Client: The target is the transcriptional regulator MraZ from Bacteroidota, possibly just one domain of it: MSTFIGKYEAKADVKGRVFIPSVYRKILPEGERDRLVMRKDADNDCLILYPESIWNKKIEELKANLDEWDAEDQLLLMQFVSDAEWLDIDSQGRVLISRKYLGVIGIENNEVLFVGMMDRFAVWGRSRYQQAMLSASDFAVKLKEKMTKKTE

The starting design is a 93-residue minibinder: QSLPASEYIFELADALEREGGDEEEREAREATDEEQDLFQRAAVNNDEAALEEALRLFRRRVGGELSEEERQLLEQYRRQRQREQDYAYYYNQ

The predicted pose of the binder on its target:
């Protein structure tokens, strides 16, 4: 199973093409190296990139929690899926991210940051990534709280 | 002419892909994982040695010499890379 970790700098060209980090391309499952699913994150100024099988698993999980007979649930499913798009990986290992999306995530100097998320990975602008991350002390405190169950 | 040096790396990758005539020839010209890694490294770091190695590996695998277009793009990369290095040196003195 593919595991995306670490952070990797990349550059976009004028059109919005970006070479995917080689370490990520090499671990994509066989047969899943020609495209990814991209979705703008709801909470952060980043894009989430899914291997196809991981996207399909996410959709099955979502469908399992929704009632096909409930109109509101079906609109949620529709919106989640319609907000995603396929990104083709070209023969040179590049994806085309529209300038609109690069603008939404606040890239500067065509610099993007790929960040691993275990079964998927994210694309960030450097400054937005720095703003979103906790300080080292806040991170340590919050992680400890989550790892030590509250006594209630 | 005033494009960042990294733009010429992307254009070089495009030119290598376009050299193929029929579909079988184009498939043979697809970059290997190693070549893609070198192009990525070249783009991120303006690493001329990585770019030159990527081109060398490609030619060793596919044969032939760089086309006129490819040579011109490589020369444009070198000139722009040098301009960017000269600018950075000047402001870091």
């Amino acid at each position: 199973m593919s595991t995306f970790i670490g952070k990797y700098e990349a550059k976009a060209d004028v059109k919005g093409r970006v070479f995917i980090p080689s370490v990520y391309r090499k671990i994509l499952p066989e047969g899943e190296r020609d495209r990814l699913v991209m979705r703008k994150d709801a909470d952060n100024d980043c894009l989430i990139l899914y291997p196809e099988s991981i996207w399909n698993k996410k959709i099955e999980e979502l469908k399992a929690n929704l009632d096909e007979w409930d109109a509101e649930d079906q609109l949620l499913l529709m919106q989640f899926v319609s907000d995603a798009e396929w990104l083709d990986i070209d023969s040179q290992g590049r994806v085309l991210i529209s300038r609109k999306y690069l603008g939404v995530i606040g890239i500067e100097n065509n610099e993007v940051l790929f960040v691993g998320m275990m079964d998927r990975f994210a694309v960030w602008g450097r400054s937005r990534y720095q703003q979103a991350m906790l300080s080292a002390s806040d991170f340590a405190v919050k992680l400890k709280e989550k790892m030590t169950k509250k006594t209630e | 002419q005033s494009l960042p040096a990294s733009e010429y790396i992307f254009e070089l990758a495009d030119a290598l892909e376009r050299e193929g005539g029929d579909e079988e020839e184009r498939e043979a010209r697809e970059a290997t994982d190693e070549e893609q890694d070198l192009f990525q490294r070249a783009a991120v770091n303006n690493d001329e040695a990585a770019l030159e190695e990527a081109l060398r590996l490609f030619r060793r695998r596919v044969g032939g010499e760089l086309s006129e277009e490819e040579r011109q793009l490589l020369e444009q990369y070198r000139r722009q890379r040098q301009r960017e290095q000269d600018y950075a040196y000047y402001y870091n003195q």

Where do they meet?

Consultant: The target offers strand residues E9, A10, K11, R17, V18, F19 and R94, helical residues S22, R25 and K26, and loop residues D13, V14, K15, P21, S91, Q92 and G93. The binder faces them with helix 1, helix 3 and the loop just before helix 3. All structures and binding effects here are computed, not observed.

Client: I'll call the best design so far the template. In helix 3, binder A43 only grazes target K11. Would the A43→F candidate be preferred over the template for engaging the target?

Consultant: No, the template is predicted to bind far better. The candidate has no reliable pose, so I can only suggest that a phenyl ring needs more room than this spot offers.

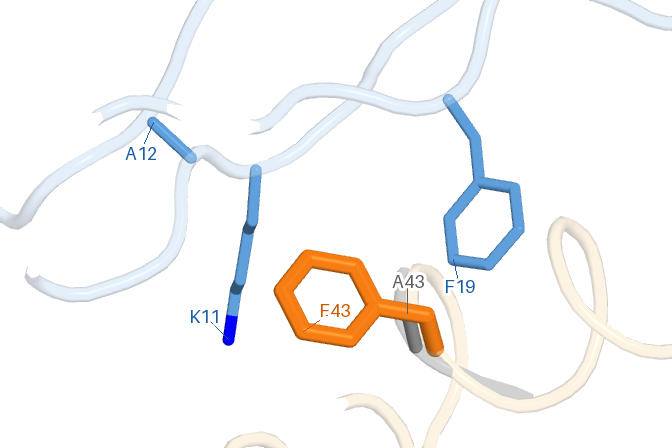
A43→F near target K11, A12 and F19, with the old side chain gray, the new one orange and target residues blue. Dashes in these pictures mark polar contacts in a single prediction; the discussion ignores those that don't recur across predictions.

Client: Binder D14, in helix 1, forms salt bridges with target R17 and R94. Give a verdict on D14→E: tighter, looser, or same binding?

Consultant: Looser, by prediction, and the pose is uncertain. The charge is unchanged, so perhaps the extra methylene misplaces the carboxylate between the arginines.

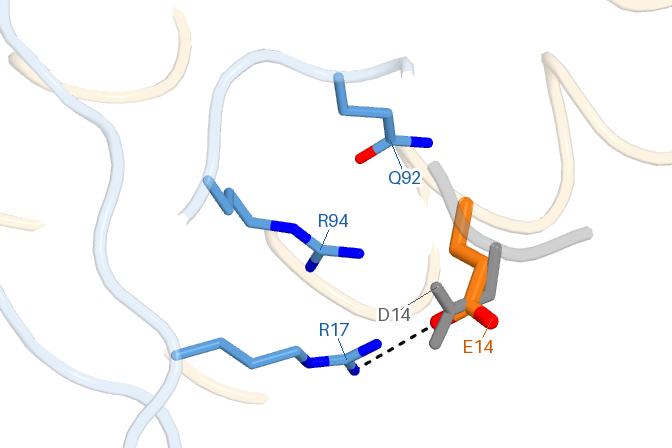
D14→E beside target R17, Q92 and R94.

Client: Binder E17, in helix 1, hydrogen-bonds to target S91 and pairs with R94. Binder Q40, in helix 3, rests on target F19. Is E17→A + Q40→R a stronger binder?

Consultant: No, it's predicted to be much weaker, with no trustworthy pose. Losing an acid and adding a base may be unwelcome near the target's arginines, but I can't separate the two effects.

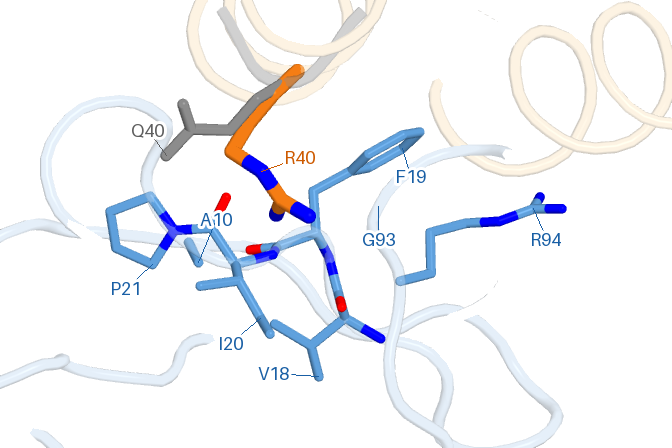
Q40→R, laid onto the earlier design's pose, among target residues including A10, F19 and R94.

Client: Binder A31, in the loop, makes a backbone hydrogen bond with target S91 and touches Q92, while binder Q40 still lies on target F19. Would A31→L + Q40→N be preferred?

Consultant: Yes, it's predicted to bind far better and becomes the template. L31 packs against target Q92 and bonds to it through the backbone. N40 keeps target F19, adds A10 and hydrogen-bonds to the backbone of E9. Elsewhere, binder E17 loses its salt bridge to target R94. The shorter amide may suit the strand edge, and leucine may fill out the loop contact, but neither earns the credit alone.

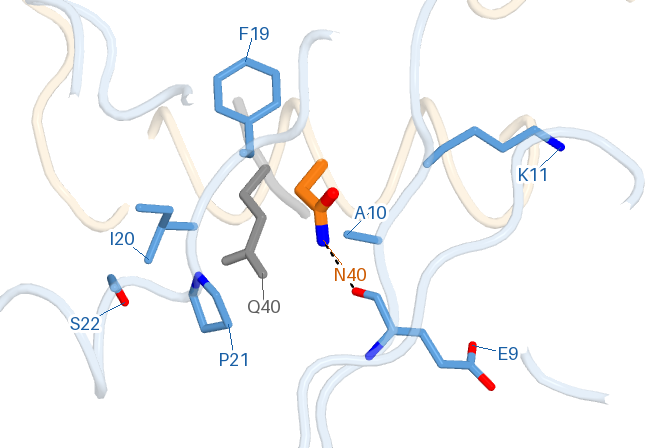
Q40→N with nearby target residues, including E9, A10 and F19.

Client: Binder F10, in helix 1, sits against target D13, R17, F19 and R94. Binder V44, in helix 3, covers target E9 and A10. Your verdict on F10→Y + V44→T?

Consultant: Looser, in the prediction. Y10 gains hydrogen bonds to the backbone of target K11 and R17, and T44 to that of K11, but binder L31 loses its backbone bond to target Q92. The new hydroxyls may not repay the cost of shedding water, though either could be responsible.

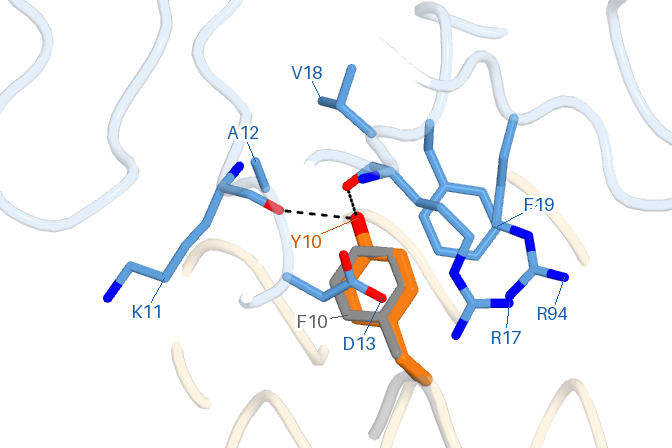
F10→Y among target residues including K11, R17, F19 and R94.

Client: Take that same ring on its own. Is F10→L a stronger binder?

Consultant: No, it's expected to be much weaker. Leucine still touches target D13 and F19 but no longer packs against R17 or R94. A flat aromatic face probably suits those arginines better than a small, branched side chain.

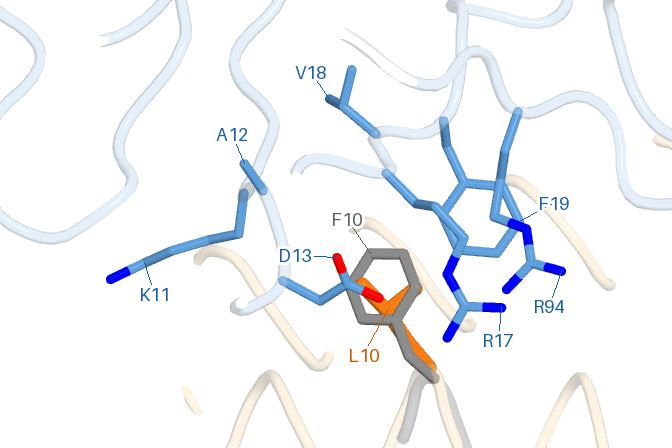
F10→L among target residues including D13, R17, F19 and R94.

Client: Binder E7, in helix 1, touches target D13 and V14 and bonds to the V14 backbone, with its charge close to D13's. Would E7→D be preferred?

Consultant: Yes, predicted binding is far better, making this the template. D7 has the same contacts, including the like-charge neighbor, so they don't explain the gain. Binder E11 now bridges to target K15, while also nearing D13, so the shorter side chain may let the helix settle differently.

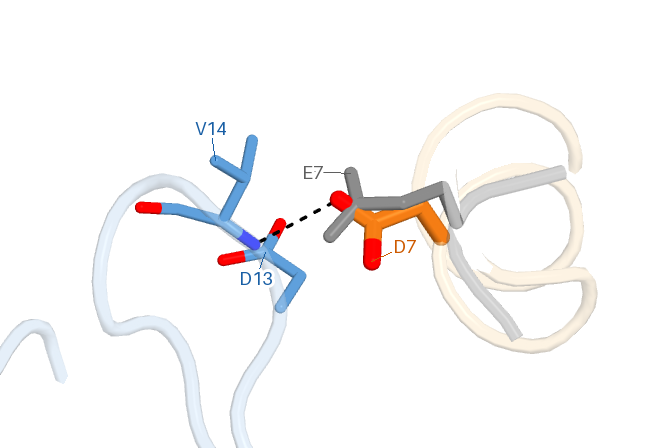
E7→D beside target D13 and V14.

Client: Binder Q36, in helix 3, packs against target F19 and Q92 and hydrogen-bonds to R25 and the Q92 backbone. Tighter, looser or the same with Q36→S?

Consultant: About the same, as modelled, so we keep Q36. Serine gives up the packing but makes both hydrogen bonds, which suggests that length matters little here.

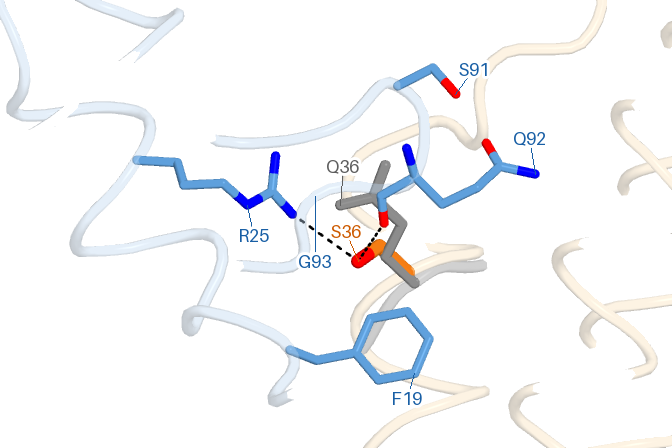
Q36→S near target F19, R25 and Q92.

Client: Binder N45, in helix 3, has no lasting contact with the target. Is N45→H stronger?

Consultant: No, it's predicted to bind about as well. Histidine merely brushes target E9, probably too peripheral a contact to matter.

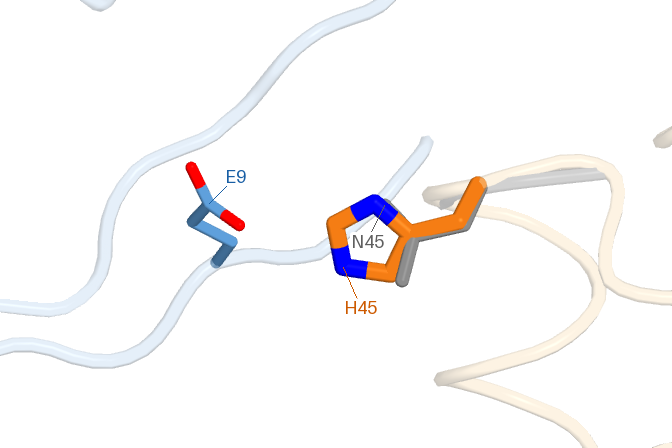
N45→H near target E9.

Client: Binder L3, in the opening loop, just skims target V14. Would L3→P be preferred?

Consultant: No; neither is predicted to bind better, and the template stands. Proline makes no persistent contact, but there seems to be little to lose.

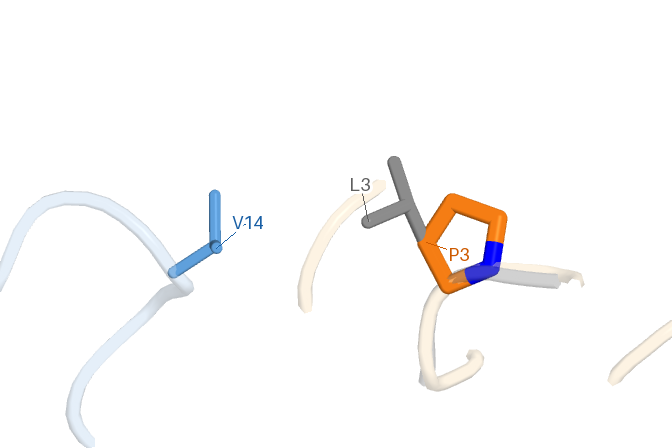
L3→P near target V14.

Client: In the template, binder E17 hydrogen-bonds to target S91 and leans on Q92. What's the verdict on E17→L?

Consultant: Tighter, by prediction, and we carry it forward. Leucine keeps the packing against target Q92 and drops the hydrogen bond. With its salt bridge already gone, the glutamate may have been paying to bury a charge for little return.

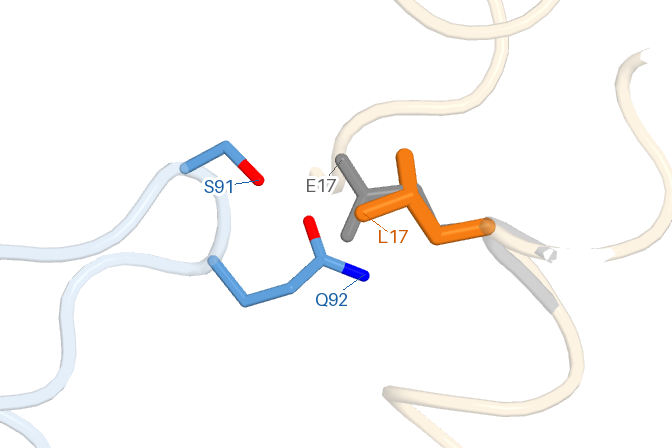
E17→L beside target S91 and Q92.

Client: Binder L17 now rests on target Q92, and binder N40 bonds to the target's E9 backbone while touching A10 and F19. Is L17→M + N40→D stronger?

Consultant: No, it's computed to be far weaker. M17 touches target S91 and Q92, while D40 retains only F19. Aspartate lacks asparagine's hydrogen-bond donor and brings negative charge toward target E9. That is a plausible cause, though methionine may share the blame.

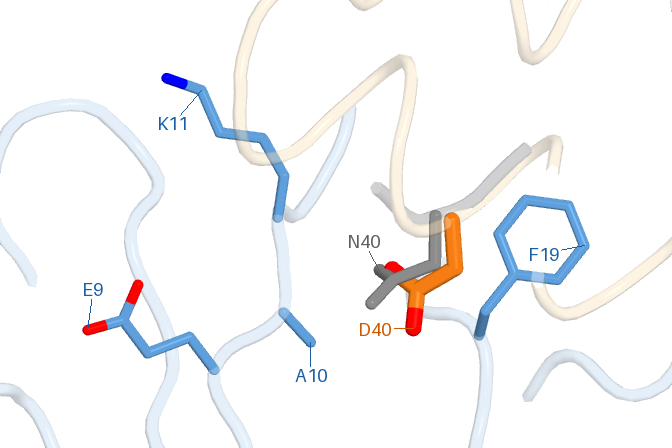
N40→D near target E9, A10, K11 and F19.

Client: Binder E11, in helix 1, forms salt bridges with target K15 and R17, close to the acidic D13. Would E11→Q be preferred?

Consultant: No; the prediction favors neither, so E11 stays. Glutamine hardly reaches target R17. Losing the attractions may be offset by relieving the repulsion from D13.

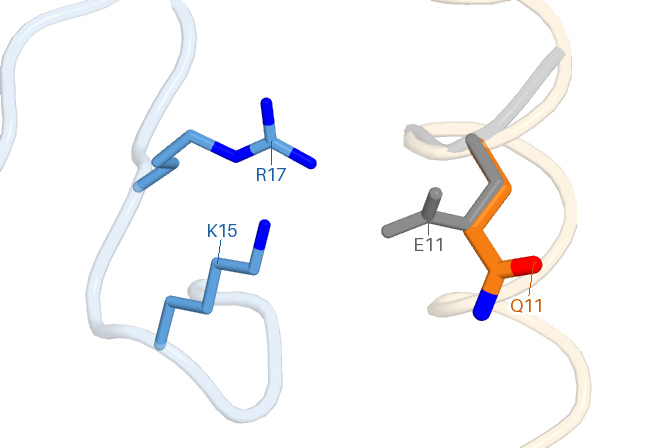
E11→Q near target K15 and R17.

Client: Binder F10 contacts target D13, R17, V18, F19 and R94, and binder E11 has those salt bridges. Give a verdict on F10→I + E11→D.

Consultant: Much looser, as predicted. I10 loses target V18 and F19, and D11 loses K15. Given the leucine result, I suspect the missing ring, but this pair doesn't isolate it.

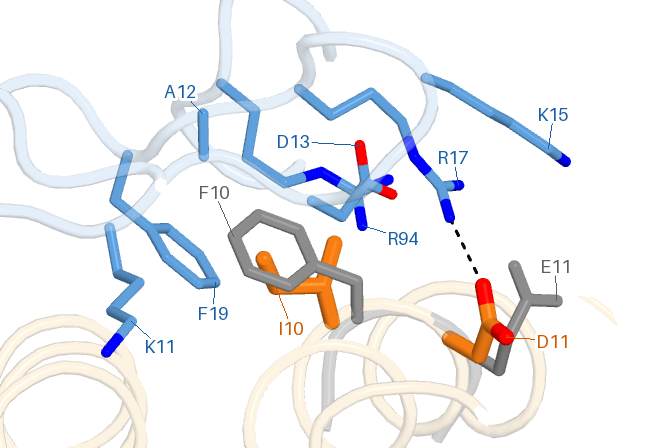
F10→I + E11→D among target residues including K15, R17, F19 and R94.

Client: Binder L31 packs against target Q92 and bonds to it through its backbone. Is L31→R stronger?

Consultant: No, it's expected to be much weaker. Arginine touches and hydrogen-bonds to target Q92, but binder L31, F10 and A13's former backbone bonds to the target all disappear. The long, charged side chain probably disturbs the fit around this target loop.

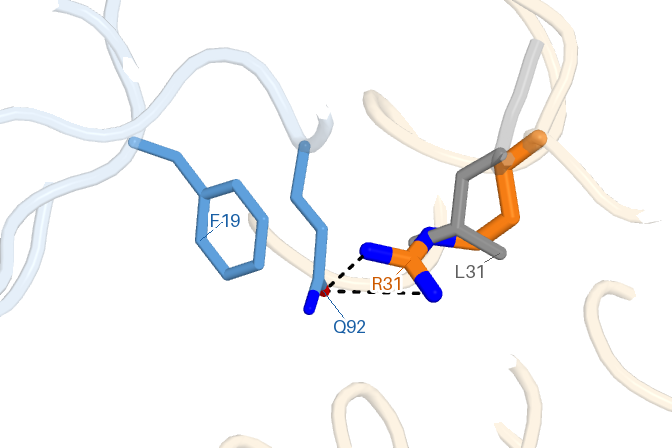
L31→R beside target F19 and Q92.

Client: Binder E30, in the same binder loop, lies against target S91. Would E30→V be preferred?

Consultant: No; predicted binding is about equal, so the template is unchanged. Valine also touches target S91, suggesting that this contact needs no charge.

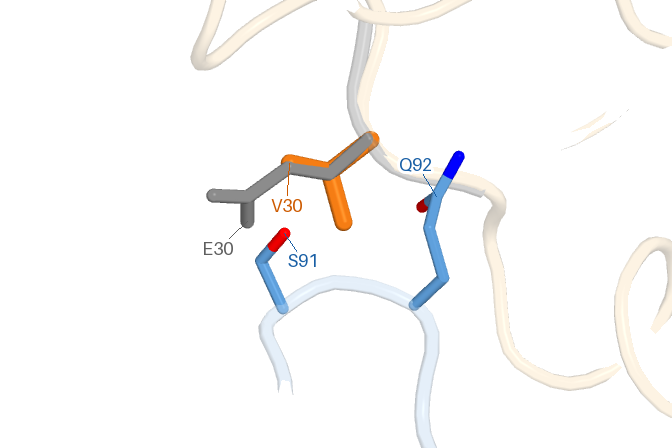
E30→V near target S91 and Q92.

Client: Binder D7 touches target D13 and V14 and bonds to the V14 backbone. Binder A13, in helix 1, makes a backbone bond to target Q92. Your verdict on D7→M + A13→L?

Consultant: Looser, in the prediction. M7 reaches target N110 but loses the V14 hydrogen bond, and L13 trades its bond to Q92 for packing on F19. Binder F10 loses target R17 and F19, so the added bulk may displace the ring. Which substitution matters more is unresolved.

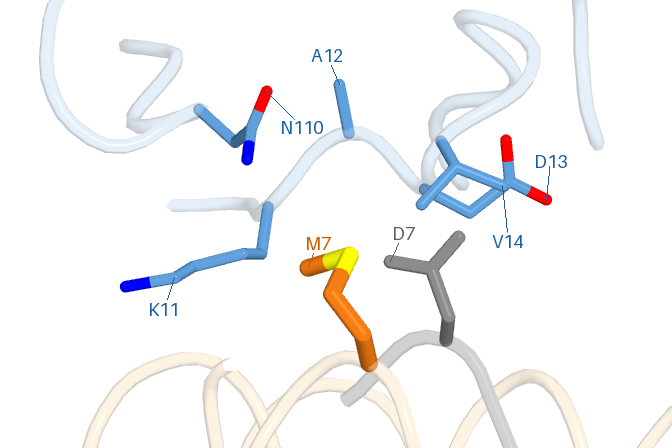
D7→M near target residues including D13, V14 and N110.

Client: Which design is best overall?

Consultant: It carries E7→D + E17→L + A31→L + Q40→N, has a confidently modelled interface and is predicted to bind far better than the start: QSLPASDYIFELADALLREGGDEEEREARELTDEEQDLFNRAAVNNDEAALEEALRLFRRRVGGELSEEERQLLEQYRRQRQREQDYAYYYNQ

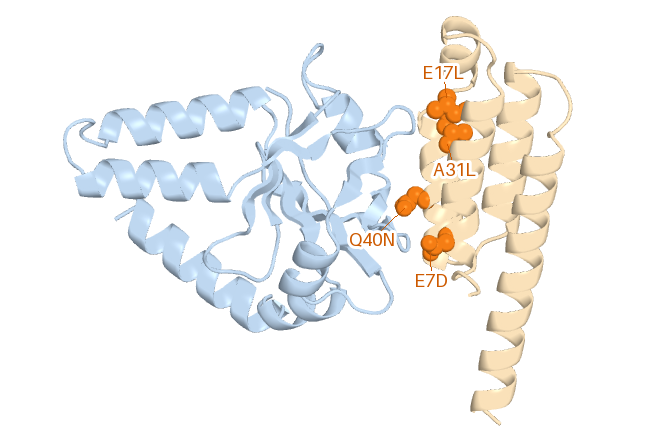
The final complex, with the target pale blue, the binder pale orange and side chains that differ from the start as orange spheres.

Client: So what does this target want from a binder?

Consultant: The predictions favor phenylalanine at binder position 10, against target F19, R17 and R94, and aspartate at 14 to pair with those arginines. They prefer aspartate to glutamate at 7, beside target V14, and leucine to glutamate at 17, against target Q92. They also favor leucine at 31 together with asparagine at 40, whose amide reaches the target's E9 backbone. Binder positions 3, 11, 30, 36 and 45 each tolerate a change.

They argue against leucine at 10, a longer acid at 14, arginine at 31 and a bulky ring at 43. Charge at 40 and added bulk at 13 also look risky, though both appear only alongside other substitutions. Overall, the predictions favor side chains of the right size and shape over simply adding hydrogen bonds.